Biochemist: A helical phenylalanine stands out at this site on our target, a nucleotidyltransferase family protein from Bacteroidales.

The target sequence, possibly a single domain, is: MQTEEILEKLREYKAERGDAYGIETLGLFGSCARGEQLPDSDIDVCVKMKTPSFFSMAGIQNELEELFKCKVDLISLGAIMRPLFKKNLERDAVYV

The starting nanobody is: EVQLVESGGGLVQPGRSLTLSCAASGFVSIKLGQGWYRQAPGKQRELVAMIQGSRIIRADSVKGRFTISRDNAKNSIYLQMNSLRPEDTALYYCARRVEAEMDVYKFVWGQGTQVTVSS

How do they meet?

Structural biologist: That phenylalanine is target F54, surrounded by binder Y37, M50, R97 and F107. The binder's CDR3 loop also follows the target strand I75 to L77 and the loop beyond. Numbering is sequential along each chain. All structures and binding effects here are computed, not measured.

Biochemist: Each trial alters the parent sequence, the best design so far. What does E101Y do, where the CDR3 glutamate rests against target F85?

Structural biologist: Predicted binding is far weaker, with no reliable placement of the nanobody. A bulky, neutral ring may suit this spot poorly.

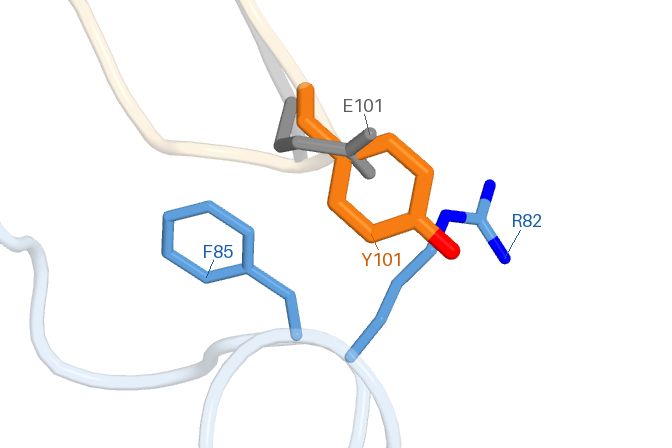
E101Y overlaid on the parent's pose near target R82 and F85, with the old side chain gray, the new one orange and target residues blue. Dashes in these pictures mark polar contacts in a single prediction; the text counts only contacts that most of the models share.

Biochemist: And Q34R in CDR1, where glutamine only grazes target F54?

Structural biologist: It is predicted to improve binding and joins the parent sequence. Arginine also just grazes F54, while binder K106 gains contact with target I75. The local contacts don't explain the improvement.

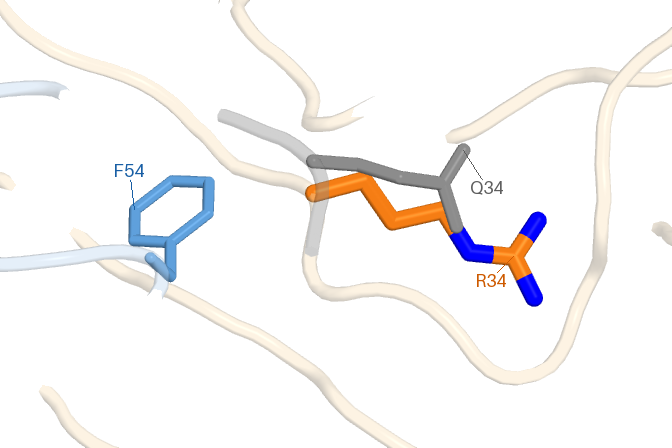
Q34R beside target F54.

Biochemist: Binder E101 now touches target F85 and forms a salt bridge with R82. What about E101A?

Structural biologist: The modelled interaction gets much weaker, and the binding arrangement is uncertain. Both alanine and tyrosine remove the negative charge, so pairing with target R82 probably matters.

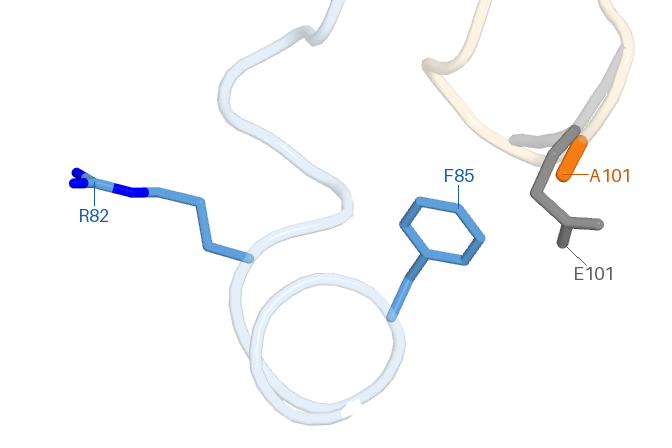
E101A with target R82 and F85.

Biochemist: Binder D103 hydrogen-bonds to the backbone of target G78, A79 and I80. How does D103H fare?

Structural biologist: It is predicted to bind more weakly. Histidine keeps the main-chain bond to G78 and touches I80, but loses the bonds to A79 and I80. Its ring may fit this loop awkwardly.

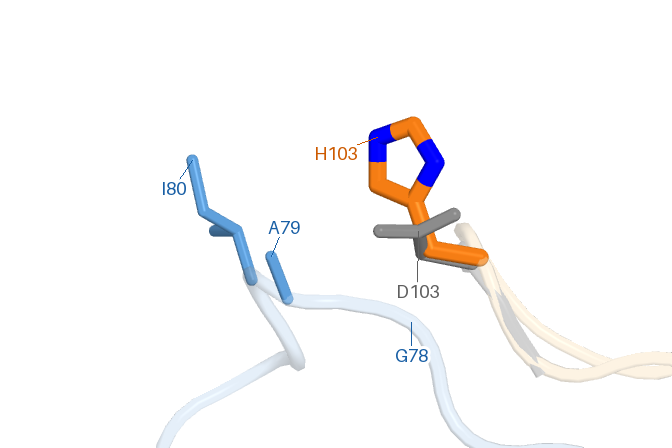
D103H beside target G78, A79 and I80.

Biochemist: What happens with R97K, where arginine lies against target S53, F54 and M57?

Structural biologist: The predicted effect is negative. Lysine retains only M57, and binder K106 leaves target I75. Since the charge is unchanged, arginine's reach and flat end probably supply the packing.

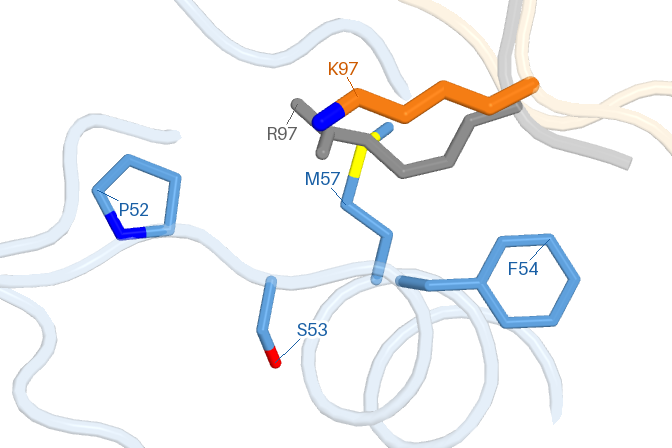
R97K with target S53, F54 and M57.

Biochemist: Binder F107 sits against target F54, M57 and A58. What does F107R do?

Structural biologist: It is predicted to impair binding severely, and no dependable complex emerges. Burying a charge against this nonpolar helix face is probably costly.

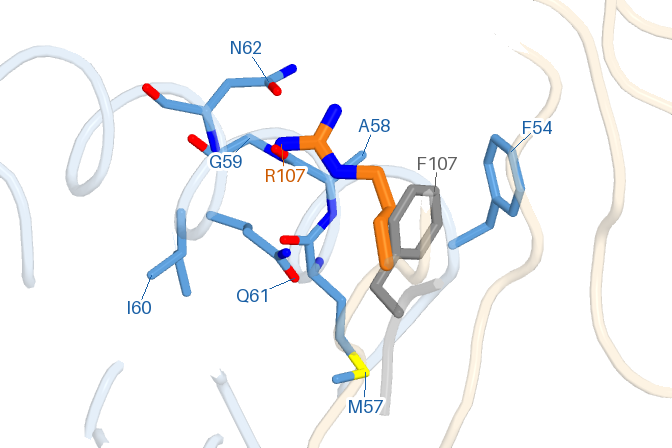
F107R overlaid on the parent's pose near target F54, M57, A58 and Q61.

Biochemist: And Y105W, where tyrosine shares a backbone hydrogen bond with target S76?

Structural biologist: Predicted binding is much weaker, without a trustworthy arrangement to inspect. Tryptophan could make the same bond, but its larger ring may push the backbones out of alignment.

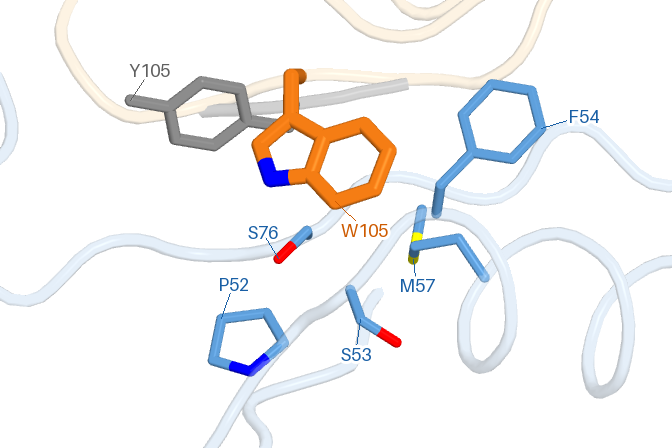
Y105W near target F54, M57 and S76.

Biochemist: Binder V104 nestles among target I75, L77, M81 and F85. What follows from V104S?

Structural biologist: The predicted effect is strongly negative, and the nanobody's position becomes unclear. Small, polar serine probably leaves this hydrophobic pocket poorly filled.

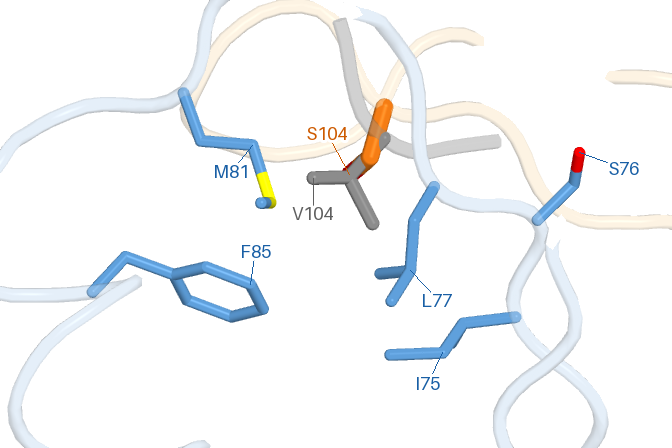
V104S overlaid on the parent's pose among target I75, L77, M81 and F85.

Biochemist: What about D103W, replacing the aspartate bonded to the target's G78 to I80 loop?

Structural biologist: This variant is predicted to bind far more weakly, with no convincing fit. Together with histidine, it suggests that the loop has little room for rings.

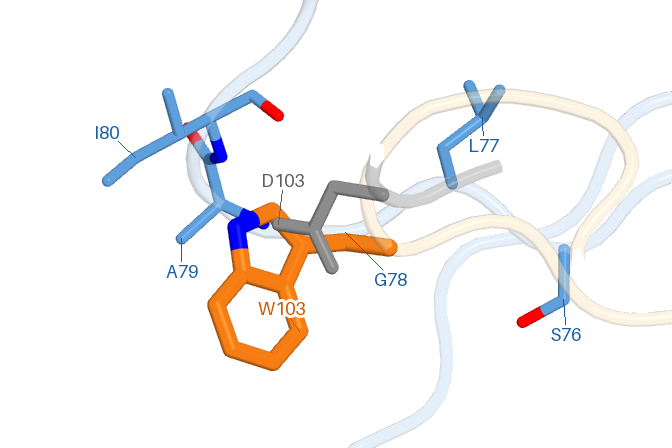
D103W overlaid on the parent's pose near target G78, A79 and I80.

Biochemist: Binder K106 leans on target I75. How does K106R compare?

Structural biologist: Predicted binding is about the same, so lysine stays. Arginine keeps that contact and adds a salt bridge to target D73. The cost of shedding water may offset the new attraction.

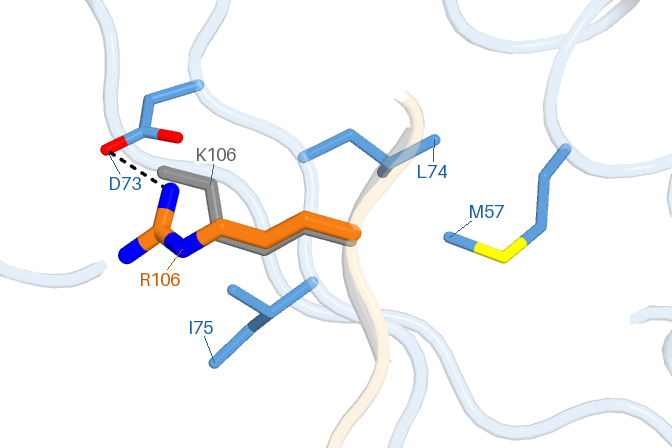
K106R with target D73 and I75.

Biochemist: And A100I, where alanine has no consistent contact with the target?

Structural biologist: The modelled interaction gets stronger, and this substitution joins Q34R in the parent sequence. Isoleucine only brushes target I75, while binder K106 loses its contact there. Added nonpolar surface or a steadier CDR3 might help, but the contacts don't settle it.

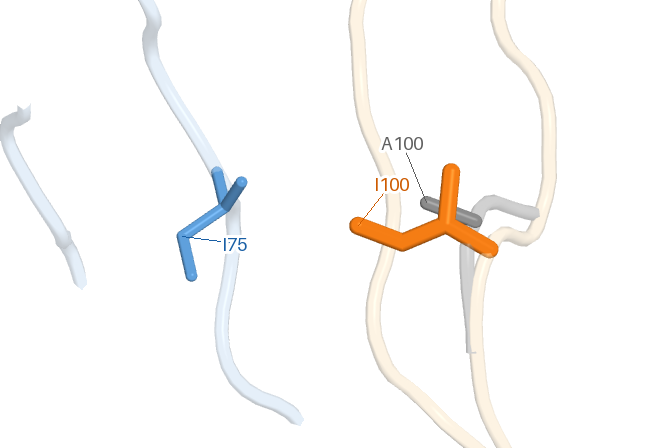
A100I beside target I75.

Biochemist: Binder G35 in CDR1 just reaches target F54. What does G35V do?

Structural biologist: Predicted binding is far weaker. Valine contacts target F54, but binder Y37 loses it, while binder R97 and D103 lose packing on target S53 and I80, respectively. A side chain here probably takes up space that F54 needs.

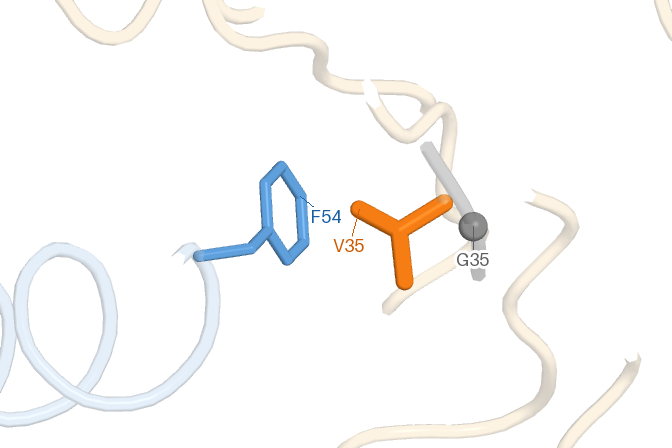
G35V beside target F54.

Biochemist: How about V104I, where valine contacts target I75, L77, M81 and F85?

Structural biologist: It is predicted to impair binding. Isoleucine touches the same residues, but binder M102 loses packing on target R82, as does binder D103 on target I80. The extra carbon may lift CDR3. Taken with serine, this suggests a pocket sized for valine.

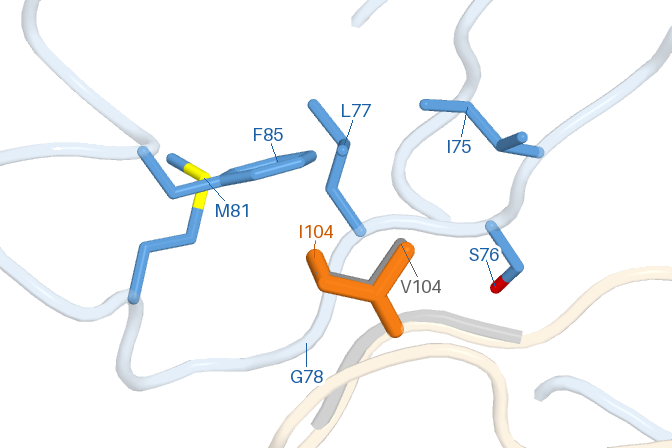
V104I among target I75, L77, M81 and F85.

Biochemist: And F107I, replacing the ring against target F54, M57 and A58?

Structural biologist: This variant is predicted to bind more tightly and becomes the parent sequence. Isoleucine keeps those contacts. Binder R45, A95 and W109 gain packing on target N62, F54 and A58, respectively, although binder M50 and I57 lose target F55. A smaller hydrophobic side chain may let the helix settle closer to the framework.

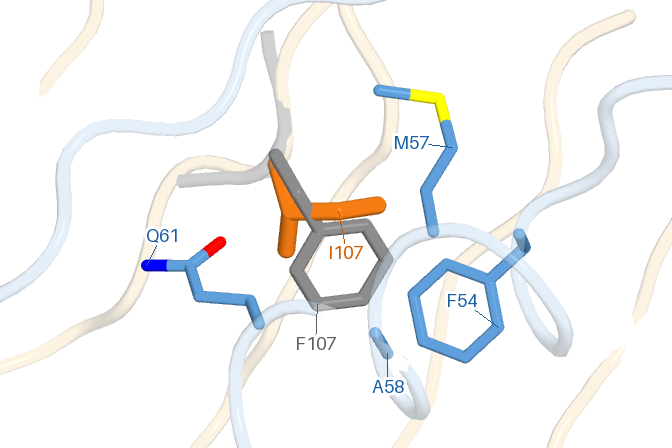
F107I with target F54, M57, A58 and Q61.

Biochemist: Binder M50 in CDR2 touches target F54. What does M50A change?

Structural biologist: The modelled interaction is essentially unchanged, so methionine stays. Alanine contacts target F54 and F55, and binder I57 regains F55, while binder R45 loses a hydrogen bond to target N62. These shifts may cancel.

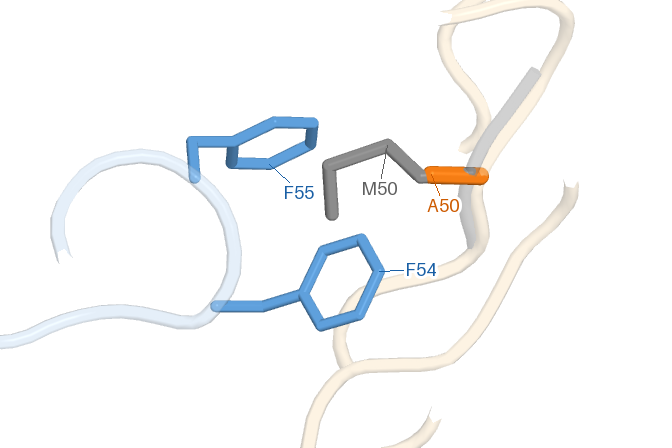
M50A with target F54 and F55.

Biochemist: What about D103S, given the aspartate's bonds to target G78, A79 and I80?

Structural biologist: The predicted effect is neutral, and the parent sequence stands. Serine keeps the bonds to G78 and I80, suggesting that the one to A79 is dispensable.

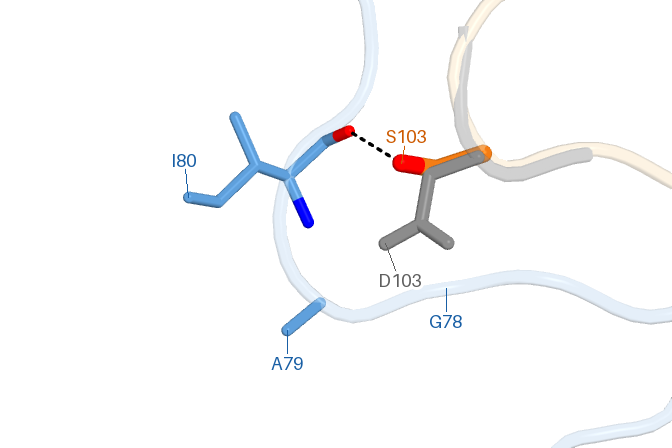
D103S beside target G78, A79 and I80.

Biochemist: And D103G, which removes the side chain touching that same target loop?

Structural biologist: Predicted binding holds about level, so aspartate stays. Glycine keeps the main-chain bond to target G78, and binder M102 gains contact with target M81. Across the substitutions here, compactness seems to matter more than charge or side-chain hydrogen bonds.

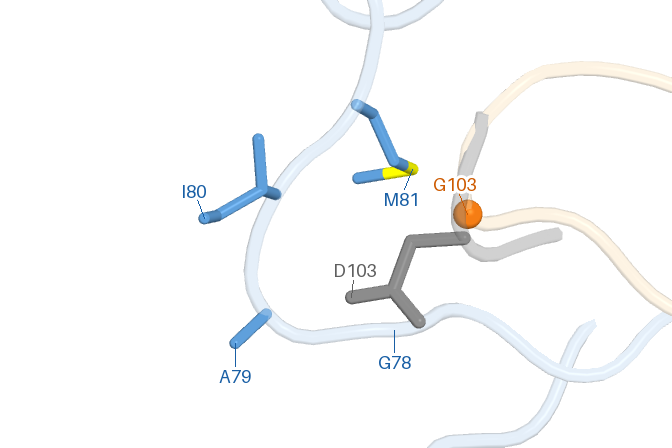
D103G near target G78, A79, I80 and M81.

Biochemist: Which design is best overall?

Structural biologist: The one carrying Q34R, A100I and F107I. Its predicted binding is far stronger than the starting nanobody's, and its interface is modelled with confidence.

Its sequence is: EVQLVESGGGLVQPGRSLTLSCAASGFVSIKLGRGWYRQAPGKQRELVAMIQGSRIIRADSVKGRFTISRDNAKNSIYLQMNSLRPEDTALYYCARRVEIEMDVYKIVWGQGTQVTVSS

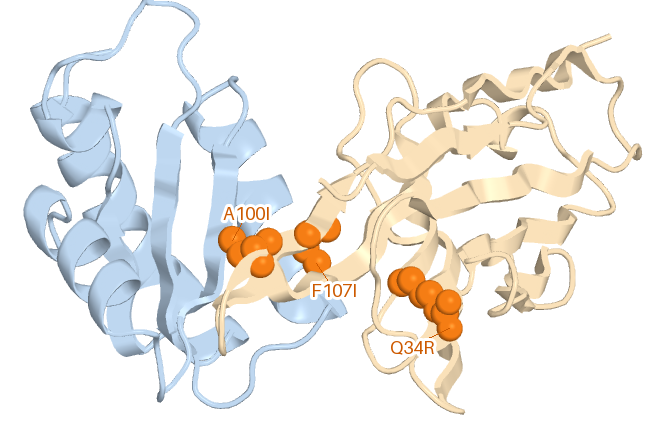
The final complex, with the target pale blue, the binder pale orange and the Q34R, A100I and F107I side chains as orange spheres.

Biochemist: So what does this target want from a binder?

Structural biologist: The predictions favor closely fitted packing on two hydrophobic patches. Around the target's F54 helix, they prefer a binder with isoleucine at 107, arginine at 97 and glycine at 35, with framework Y37 and W109 also in contact. At the target's I75, L77, M81 and F85 pocket, they prefer valine at binder position 104.

Nearby in the binder, they favor glutamate at 101 to pair with target R82, plus a compact residue at 103 and tyrosine at 105, whose backbones bond to target G78 and S76. Binder R34 and I100 help for less clear reasons, while 50 tolerates alanine and 106 arginine.

They argue against rings at binder position 103, tryptophan at 105, lysine at 97, added bulk at 35, a polar or larger residue at 104, positive charge at 107 and loss of the acid at 101.